Designing an antibody against ribosomal protein uL29c

A small, highly charged protein poses a chemical problem for any binder. Its polar groups are already well served by water, so covering them pays only if they find new partners, while its nonpolar side chains call for a close fit. The site considered here mixes both kinds of surface across helices and loops. It belongs to the large ribosomal subunit protein uL29c from Liagoraceae, and the binder is an antibody Fv.

Target sequence: MTKTLSKEEIRAMDEEKIDEQILAIKKILFEFRMKQATKQSFKPHILKIYKRQLAQIMTIQHEKFQ

Starting antibody: VH: QVQLQQSGAELVRPGTSVKVSCKASGYTFTSYSMQWIKQRPGQGLEWIGVINPRRGRVDYNANFKGKATLTADKSSSIVYMQLSSLTSDDSAVYFCARYTRGLGSALDYWGQGTTLTVSS VL: DVVMTQTPLSLPVSLGDQASISCSSSQSLEDIFGNAELHWYLQKPGQSPKLLIYKESIRASGVPDRFSGSGSGTYFTLKISRVEAEDLGVYFCSQTFLRNKTFGGGTKLEIK

In silico complex, binder last:
């Protein structure tokens, strides 16, 4: 089951944890591109959740650690 | 052979400052953050703060803001922790520990500890 | 801040016993992949802590398989299947999910 992080949780993370979350989400989005290119099934609502999470995390990273 | 070698025990007077060192070897110093941990006798472990030696970026536990100052010397691979305005509450063993990305930010290597005694 | 509550405070055992140490957190420690950012350390007398288990259940290098970790997002257990003399000391859980790292109060594993 995929957990989503609230803005409060993301803001409470340190720089290293935020970097780890960003990298992990980018890996999943890359795997989605691979599934799409090989016509494998995927769950589009889960992909949308990850894209939204990545955007939130990166915005908070920029605000906190620029 | 990752090794974190800390400076020796300190006996100091209240109101003074002390600077504890942690020399890193056996890995690329700028690739890992270093944390500092306080342990008083019979009490648990308390996080002081972290320094990223690549850019010198620091982050502190609010309880240690103004008490502890972390710096790093990249050329010698040494992290320093300065404790100011010492009181008996600062008497403890202090550890440096390496923060490893990919292990969930677990502390995989620890220094041997530096005992600080603040004697009035 | 996340409060980490460890039980028991002291755990007397005989060599060869099974031991179980519990740690609970005031909030979930799970990341977006369900990995708990919960770690276990052993501190032997006069020594610095040594990492045993990271991310709830993964044994650190060189840690015997008699050590196992499990849990949920707020409740975690370290088990030792057959206690040996080298296992005695104080065990700490730690969370690194949030910026302000916190530790449990410790559990002393000692001989009856």

Numbering is sequential along each chain. Antibody residues are labelled heavy or light, and all other residues belong to the target. Every structure and every statement about binding here comes from computed prediction, with nothing measured. Each variant is made from the running best and compared with it. That is initially the starting antibody, which the model cannot place on the target with confidence.

The first variant changes T to N at light position 96, in CDR-L3, and is more likely to bind, by the model. A credible pose now appears, with light N96 just grazing target K17. Asparagine can both donate and accept hydrogen bonds, but so faint a contact does not explain the gain, and an effect on loop shape is only a possibility. This variant becomes the running best.

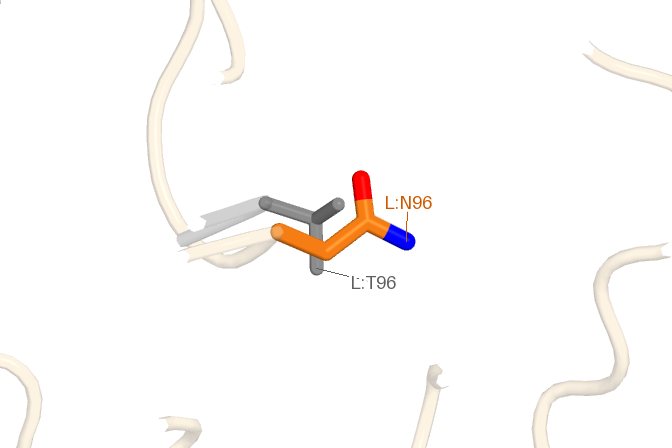
Light T to N at position 96, with no target residue near enough to draw; close-ups show the old side chain gray, the new one orange and target residues blue. Each close-up shows one of several predicted models, with close polar atoms joined by dashes; only those that persist from model to model count as bonds in the text.

Changing G to V at light position 34, in CDR-L1, leaves the modelled likelihood of binding about the same. The glycine has no consistent contact, and valine only brushes target M1 and K3, apparently burying too little to matter. The running best keeps glycine.

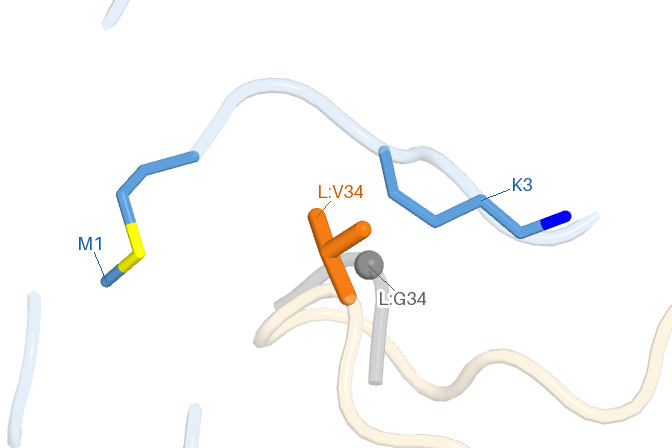
Light G to V at position 34, with target M1 and K3.

With R to H at heavy position 101, in CDR-H3, the antibody is about as likely to bind, by the model. Arginine only skims the acidic target residues E16, D19 and E20. Histidine rests against E16 and hydrogen bonds to it, and heavy R55 gains a salt bridge with E15. These exposed pairings may do little more than replace water. The substitution is not kept.

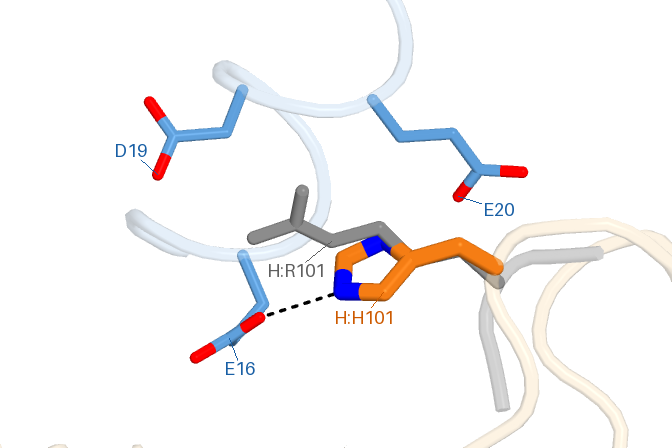
Heavy R to H at position 101, with target E16, D19 and E20.

The next variant combines I to L at light position 32 with F to E at light position 97, and the model finds it far less likely to bind. In the running best, light I32 lies against target L5, A24 and I25, and light F97 against M13 and K17. The variant has no reliable pose. Putting a carboxylate beside methionine could be costly, even with a lysine nearby, but this pair alone cannot assign blame. Both are dropped.

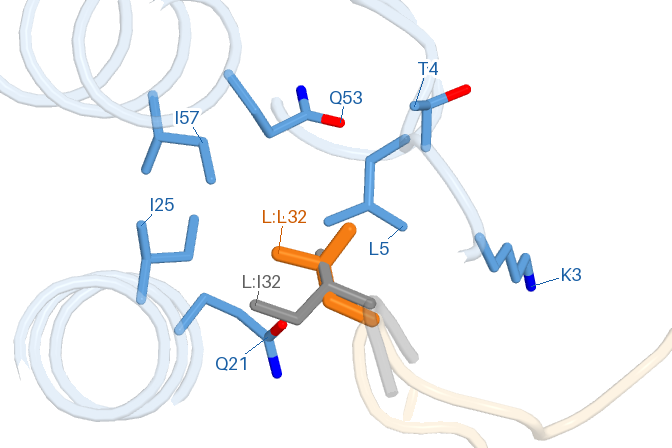
Light I to L at position 32, with target residues including L5, Q21 and I25.

On its own, I to L at light position 32 makes no real difference to predicted binding. Leucine retains target L5 and I25, gives up A24, and reaches T4, Q21 and Q53, so this patch accepts either isomer. The previous loss therefore points to glutamate at light 97, alone or together with the leucine. The running best is unchanged.

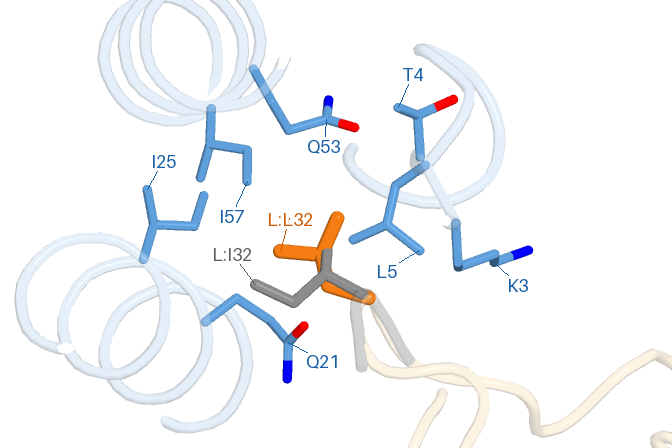
Light I to L at position 32, with target residues including T4, L5, I25 and Q53.

Going from I to G at light position 32 also leaves the antibody about as likely to bind, by the model. The side chain's packing disappears, but the glycine backbone hydrogen bonds to the backbone of target K3, and light F33 picks up I25 and Y50. The loop seems to compensate through its neighboring residue. Isoleucine stays.

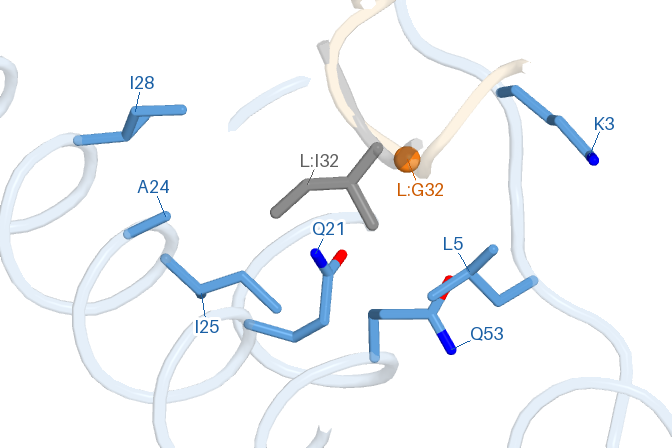
Light I to G at position 32, with target residues including K3, A24 and I25.

For E to L at light position 30, the predicted chance of binding holds roughly level. Glutamate has only glancing contact with target K3 and L5, whereas leucine packs against K3 and makes a backbone hydrogen bond to it. The negative charge appears dispensable despite the nearby lysine. The substitution is not carried forward.

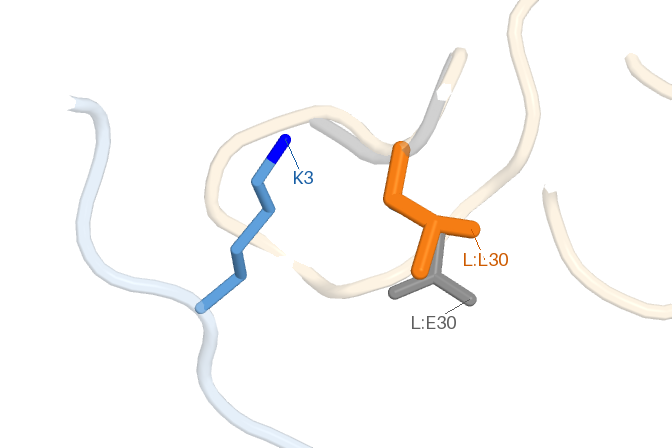
Light E to L at position 30, with target K3.

Pairing I to H at light position 32 with R to E at light position 99 makes binding less likely, by the model. Light R99 had a backbone hydrogen bond to the backbone of target A12, and sat near the like charge of K64. Reversing its charge might seem helpful, yet no dependable pose remains. Glutamate could be repelled by target D14, or histidine could suit the nonpolar patch poorly. Neither is kept.

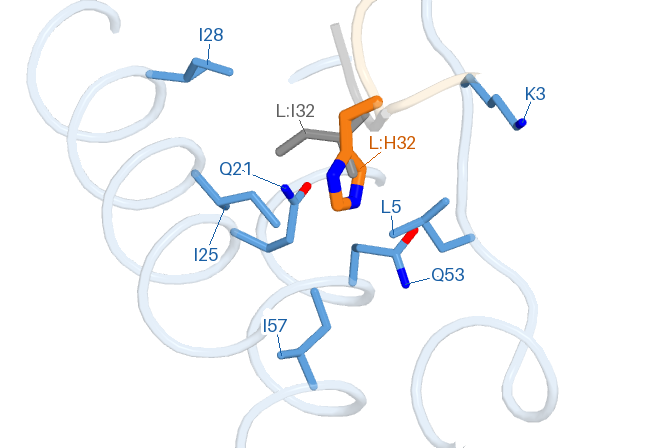
Light I to H at position 32, with target residues including L5, Q21 and I25.

The model rates V to I at heavy position 50, in CDR-H2, about equally likely to bind. Valine grazes target D14, and the longer isoleucine grazes E16 too. Heavy N52 gains a hydrogen bond to E16 and heavy R101 a salt bridge with it. Again, extra polar contacts at E16 bring no evident benefit, and valine stays.

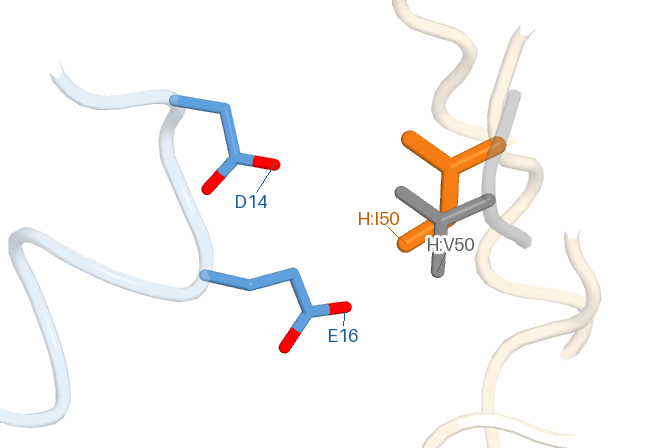
Heavy V to I at position 50, with target D14 and E16.

Another variant carries R to S at heavy position 101, D to G at light 31, N to S at light 96 and R to L at light 99. Its predicted likelihood of binding is essentially unchanged. Heavy S101 packs against target E20, while light positions 31 and 96 remain marginal. Light L99 keeps the backbone bond to A12 and adds packing on D14, but light F97 loses K17 and light L98 loses E9. Gains and losses may cancel, and none of the substitutions is retained.

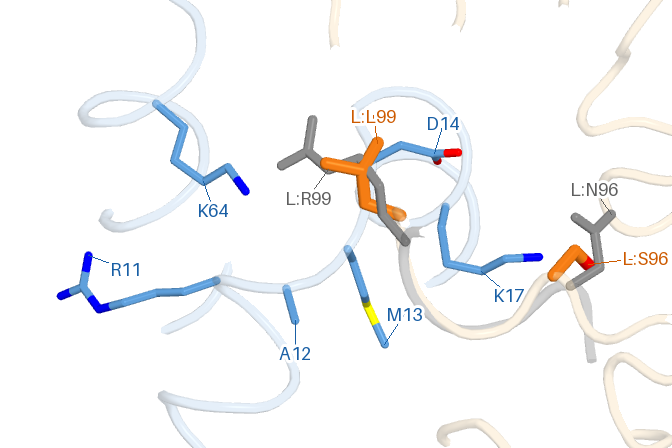
Light R to L at position 99 and N to S at position 96, with target residues including A12, D14 and K17.

After R to K at heavy position 101, binding is neither more nor less likely, by the model. Lysine preserves the charge but, of the acidic residues arginine skims, only grazes target E20. This position seems to ask little of its side chain. The running best stands.

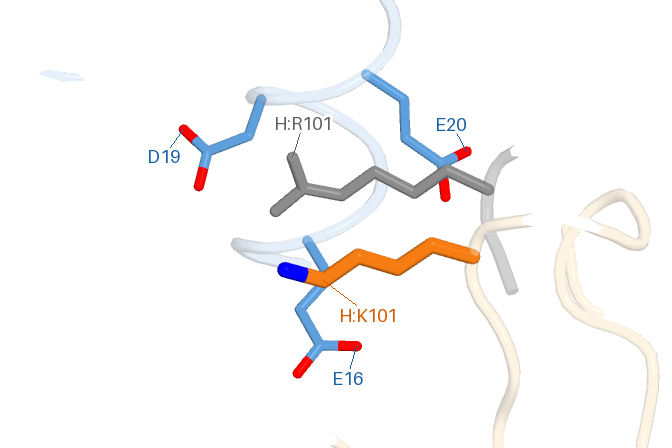
Heavy R to K at position 101, with target E16, D19 and E20.

Together, R to K at heavy position 57, E to I at light 30, I to T at light 32 and F to M at light 97 give an antibody the model considers less likely to bind. Heavy R57 had formed a salt bridge with target E15, and light I32 and F97 had supplied nonpolar packing. The model now settles on no trustworthy pose. Several individually mild changes may add up, but their shares cannot be separated, and all are discarded.

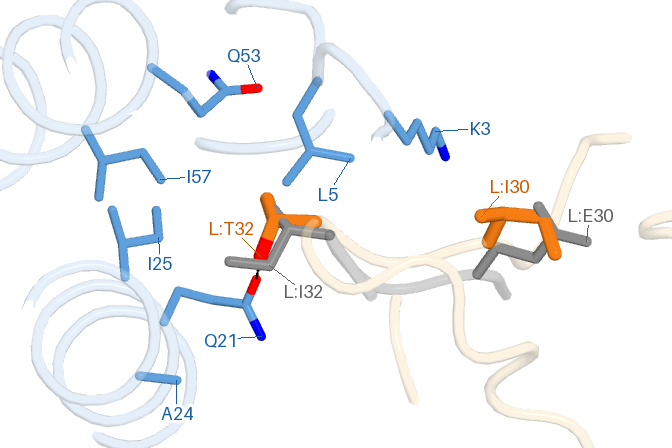
Light I to T at position 32 and E to I at position 30, with target residues including K3, L5 and I25.

Combining Y to L at heavy position 99 with G to F at light position 34 lowers the modelled likelihood of binding. Heavy Y99 had rested against target E16, light G34 had no stable contact, and the variant cannot be confidently placed. Leucine lacks tyrosine's flat ring and hydroxyl, while phenylalanine may crowd the loop at light 34. Either could be responsible, and neither is kept.

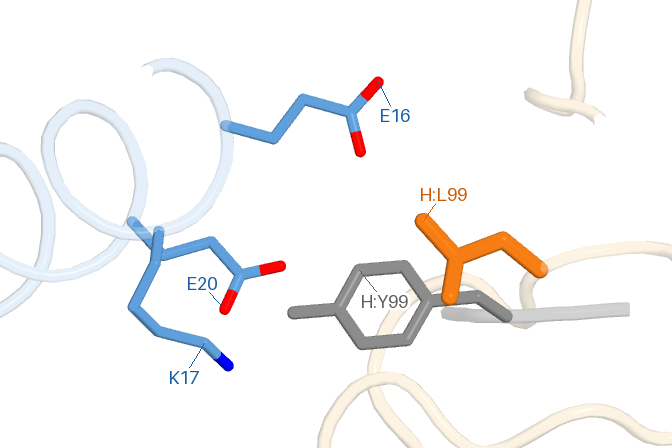
Heavy Y to L at position 99, with target E16, K17 and E20.

A variant with R to P at heavy position 101, E to G at light 30, F to L at light 97 and R to K at light 99 is about as likely to bind, by the model. Heavy P101 brushes target E20, and light G30 makes a backbone hydrogen bond to K3. Light L97 covers M13 and K17 as phenylalanine does, and light K99 preserves the backbone bond to A12. The main contacts survive, which fits the outcome. The running best does not change.

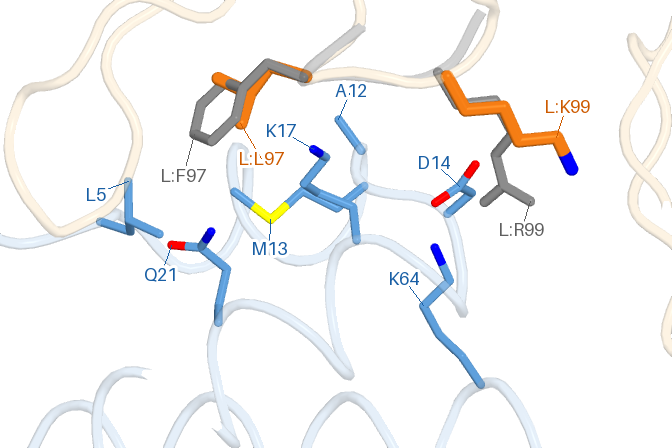
Light F to L at position 97 and R to K at position 99, with target residues including A12, M13 and K17.

With F to L at both light position 33 and light position 97, the antibody is far more likely to bind, by the model. The partners stay the same: target A24 and I28 for light 33, and M13 and K17 for light 97. Contacts alone thus do not explain the gain, though smaller, more flexible leucines may seat better than rigid rings. Light L97 has already appeared in a neutral combination, but neither substitution is tested alone, so the credit belongs to the pair. This is the new running best.

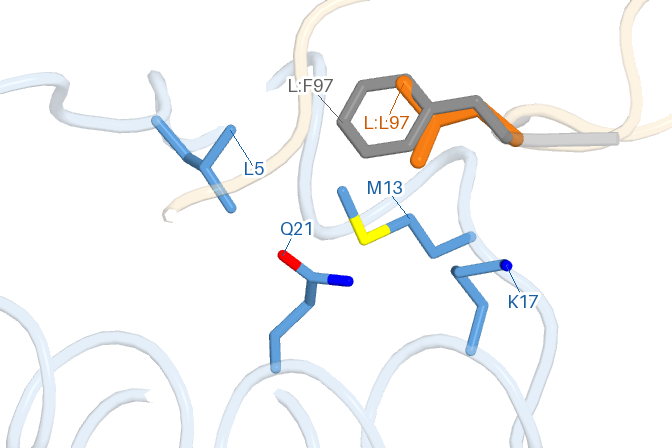
Light F to L at position 97, with target L5, M13, K17 and Q21.

Making G to S at heavy position 104, S to K at heavy 105, L to F at light 33 and L to S at light 97 leaves the antibody far less likely to bind, by the model. Heavy 104 loses its faint touch on target K17, and heavy 105 trades a hydrogen bond to K17 for packing on E16. Light S97 only skims the M13 and K17 surface that leucine covers, and light I32 loses its packing on Q21. Light F33 does reach I25 and Y50 as well, and light D31 gains a salt bridge with K17 and a hydrogen bond to Q21. These additions evidently fail to compensate, perhaps because the fit around M13 and K17 has loosened. The set is dropped.

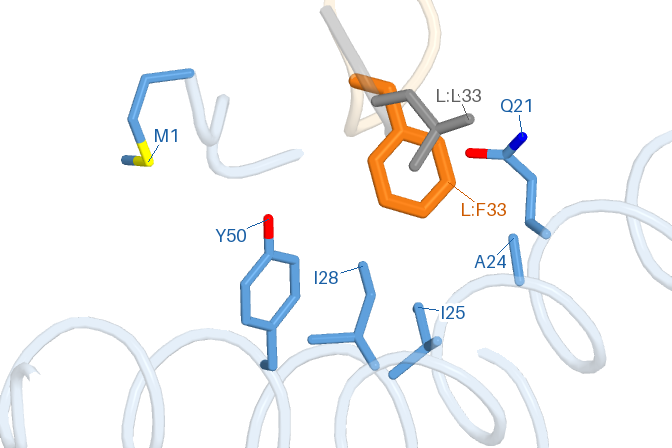
Light L to F at position 33, with target residues including A24, I25, I28 and Y50.

A further variant has G to P at heavy position 104, I to V at light 32, L to F at light 98 and R to S at light 99. By the model, it is more likely to bind. Heavy P104 loses glycine's slight contact with target K17, though it may stiffen the loop. Light V32 lets go of T4 and L5 but keeps Q21, I25 and Q53, including a backbone hydrogen bond to Q21. Light F98 adds M13 to leucine's contacts with E9 and A12, and light S99 retains the backbone bond to A12. New packing also joins heavy Y99 to E20, light D31 to Q21 and light L33 to Y50. The fit may be snugger overall, although no single substitution can claim the gain. All are carried forward.

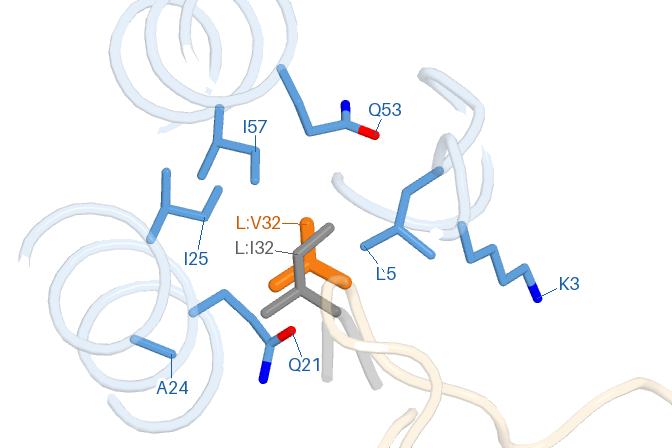
Light I to V at position 32, with target residues including Q21, I25 and Q53.

That variant is the overall best, carrying heavy P104 and light V32, L33, N96, L97, F98 and S99. By the model it is far more likely to bind than the starting antibody, though confidence in its interface is only moderate.

Final antibody: VH: QVQLQQSGAELVRPGTSVKVSCKASGYTFTSYSMQWIKQRPGQGLEWIGVINPRRGRVDYNANFKGKATLTADKSSSIVYMQLSSLTSDDSAVYFCARYTRGLPSALDYWGQGTTLTVSS VL: DVVMTQTPLSLPVSLGDQASISCSSSQSLEDVLGNAELHWYLQKPGQSPKLLIYKESIRASGVPDRFSGSGSGTYFTLKISRVEAEDLGVYFCSQNLFSNKTFGGGTKLEIK

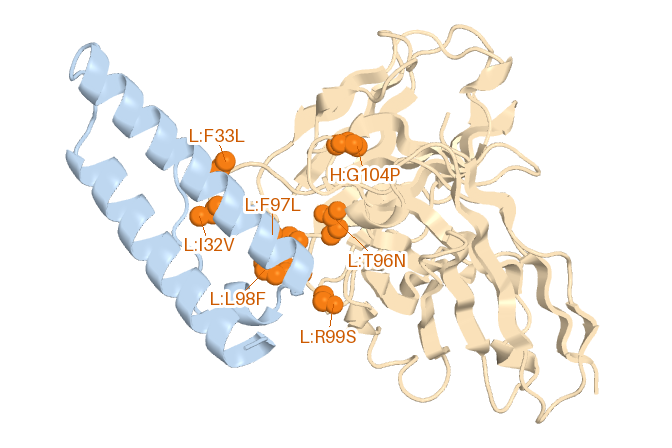
The final complex, with the target pale blue, the antibody pale orange and side chains that differ from the start as orange spheres.

For this target, the predictions favor nonpolar packing from the light chain, flanked by polar contacts. Compact aliphatic side chains at light 32 and 33 suit the surface around target Q21, A24, I25, I28 and Y50, although light 32 also tolerates glycine. Leucine at light 97 covers M13 and K17, and phenylalanine at light 98 spans E9, A12 and M13. Light 99 bonds to A12 through its backbone and accepts varied side chains. Asparagine is favored over threonine at light 96, for reasons the contacts leave open.

On the polar side, the final model pairs heavy R57 with target E15, light K101 with D14 and light E37 with K17. Heavy S33 hydrogen bonds to E16, and heavy Y99 packs on E16 and E20 while hydrogen bonding to K17 and E20. None of these antibody residues is tested alone. Like charges persist between heavy D59 and D14, and between light E37 and E20.

The predictions argue against glutamate at light 97 and, less directly, against serine there, polar side chains at light 32 and loss of tyrosine at heavy 99, all seen only in combinations. They offer little reward for adding exposed contacts from heavy 50, heavy 101 or light 30, and favor a good fit on the target's nonpolar patches over simply touching more of it.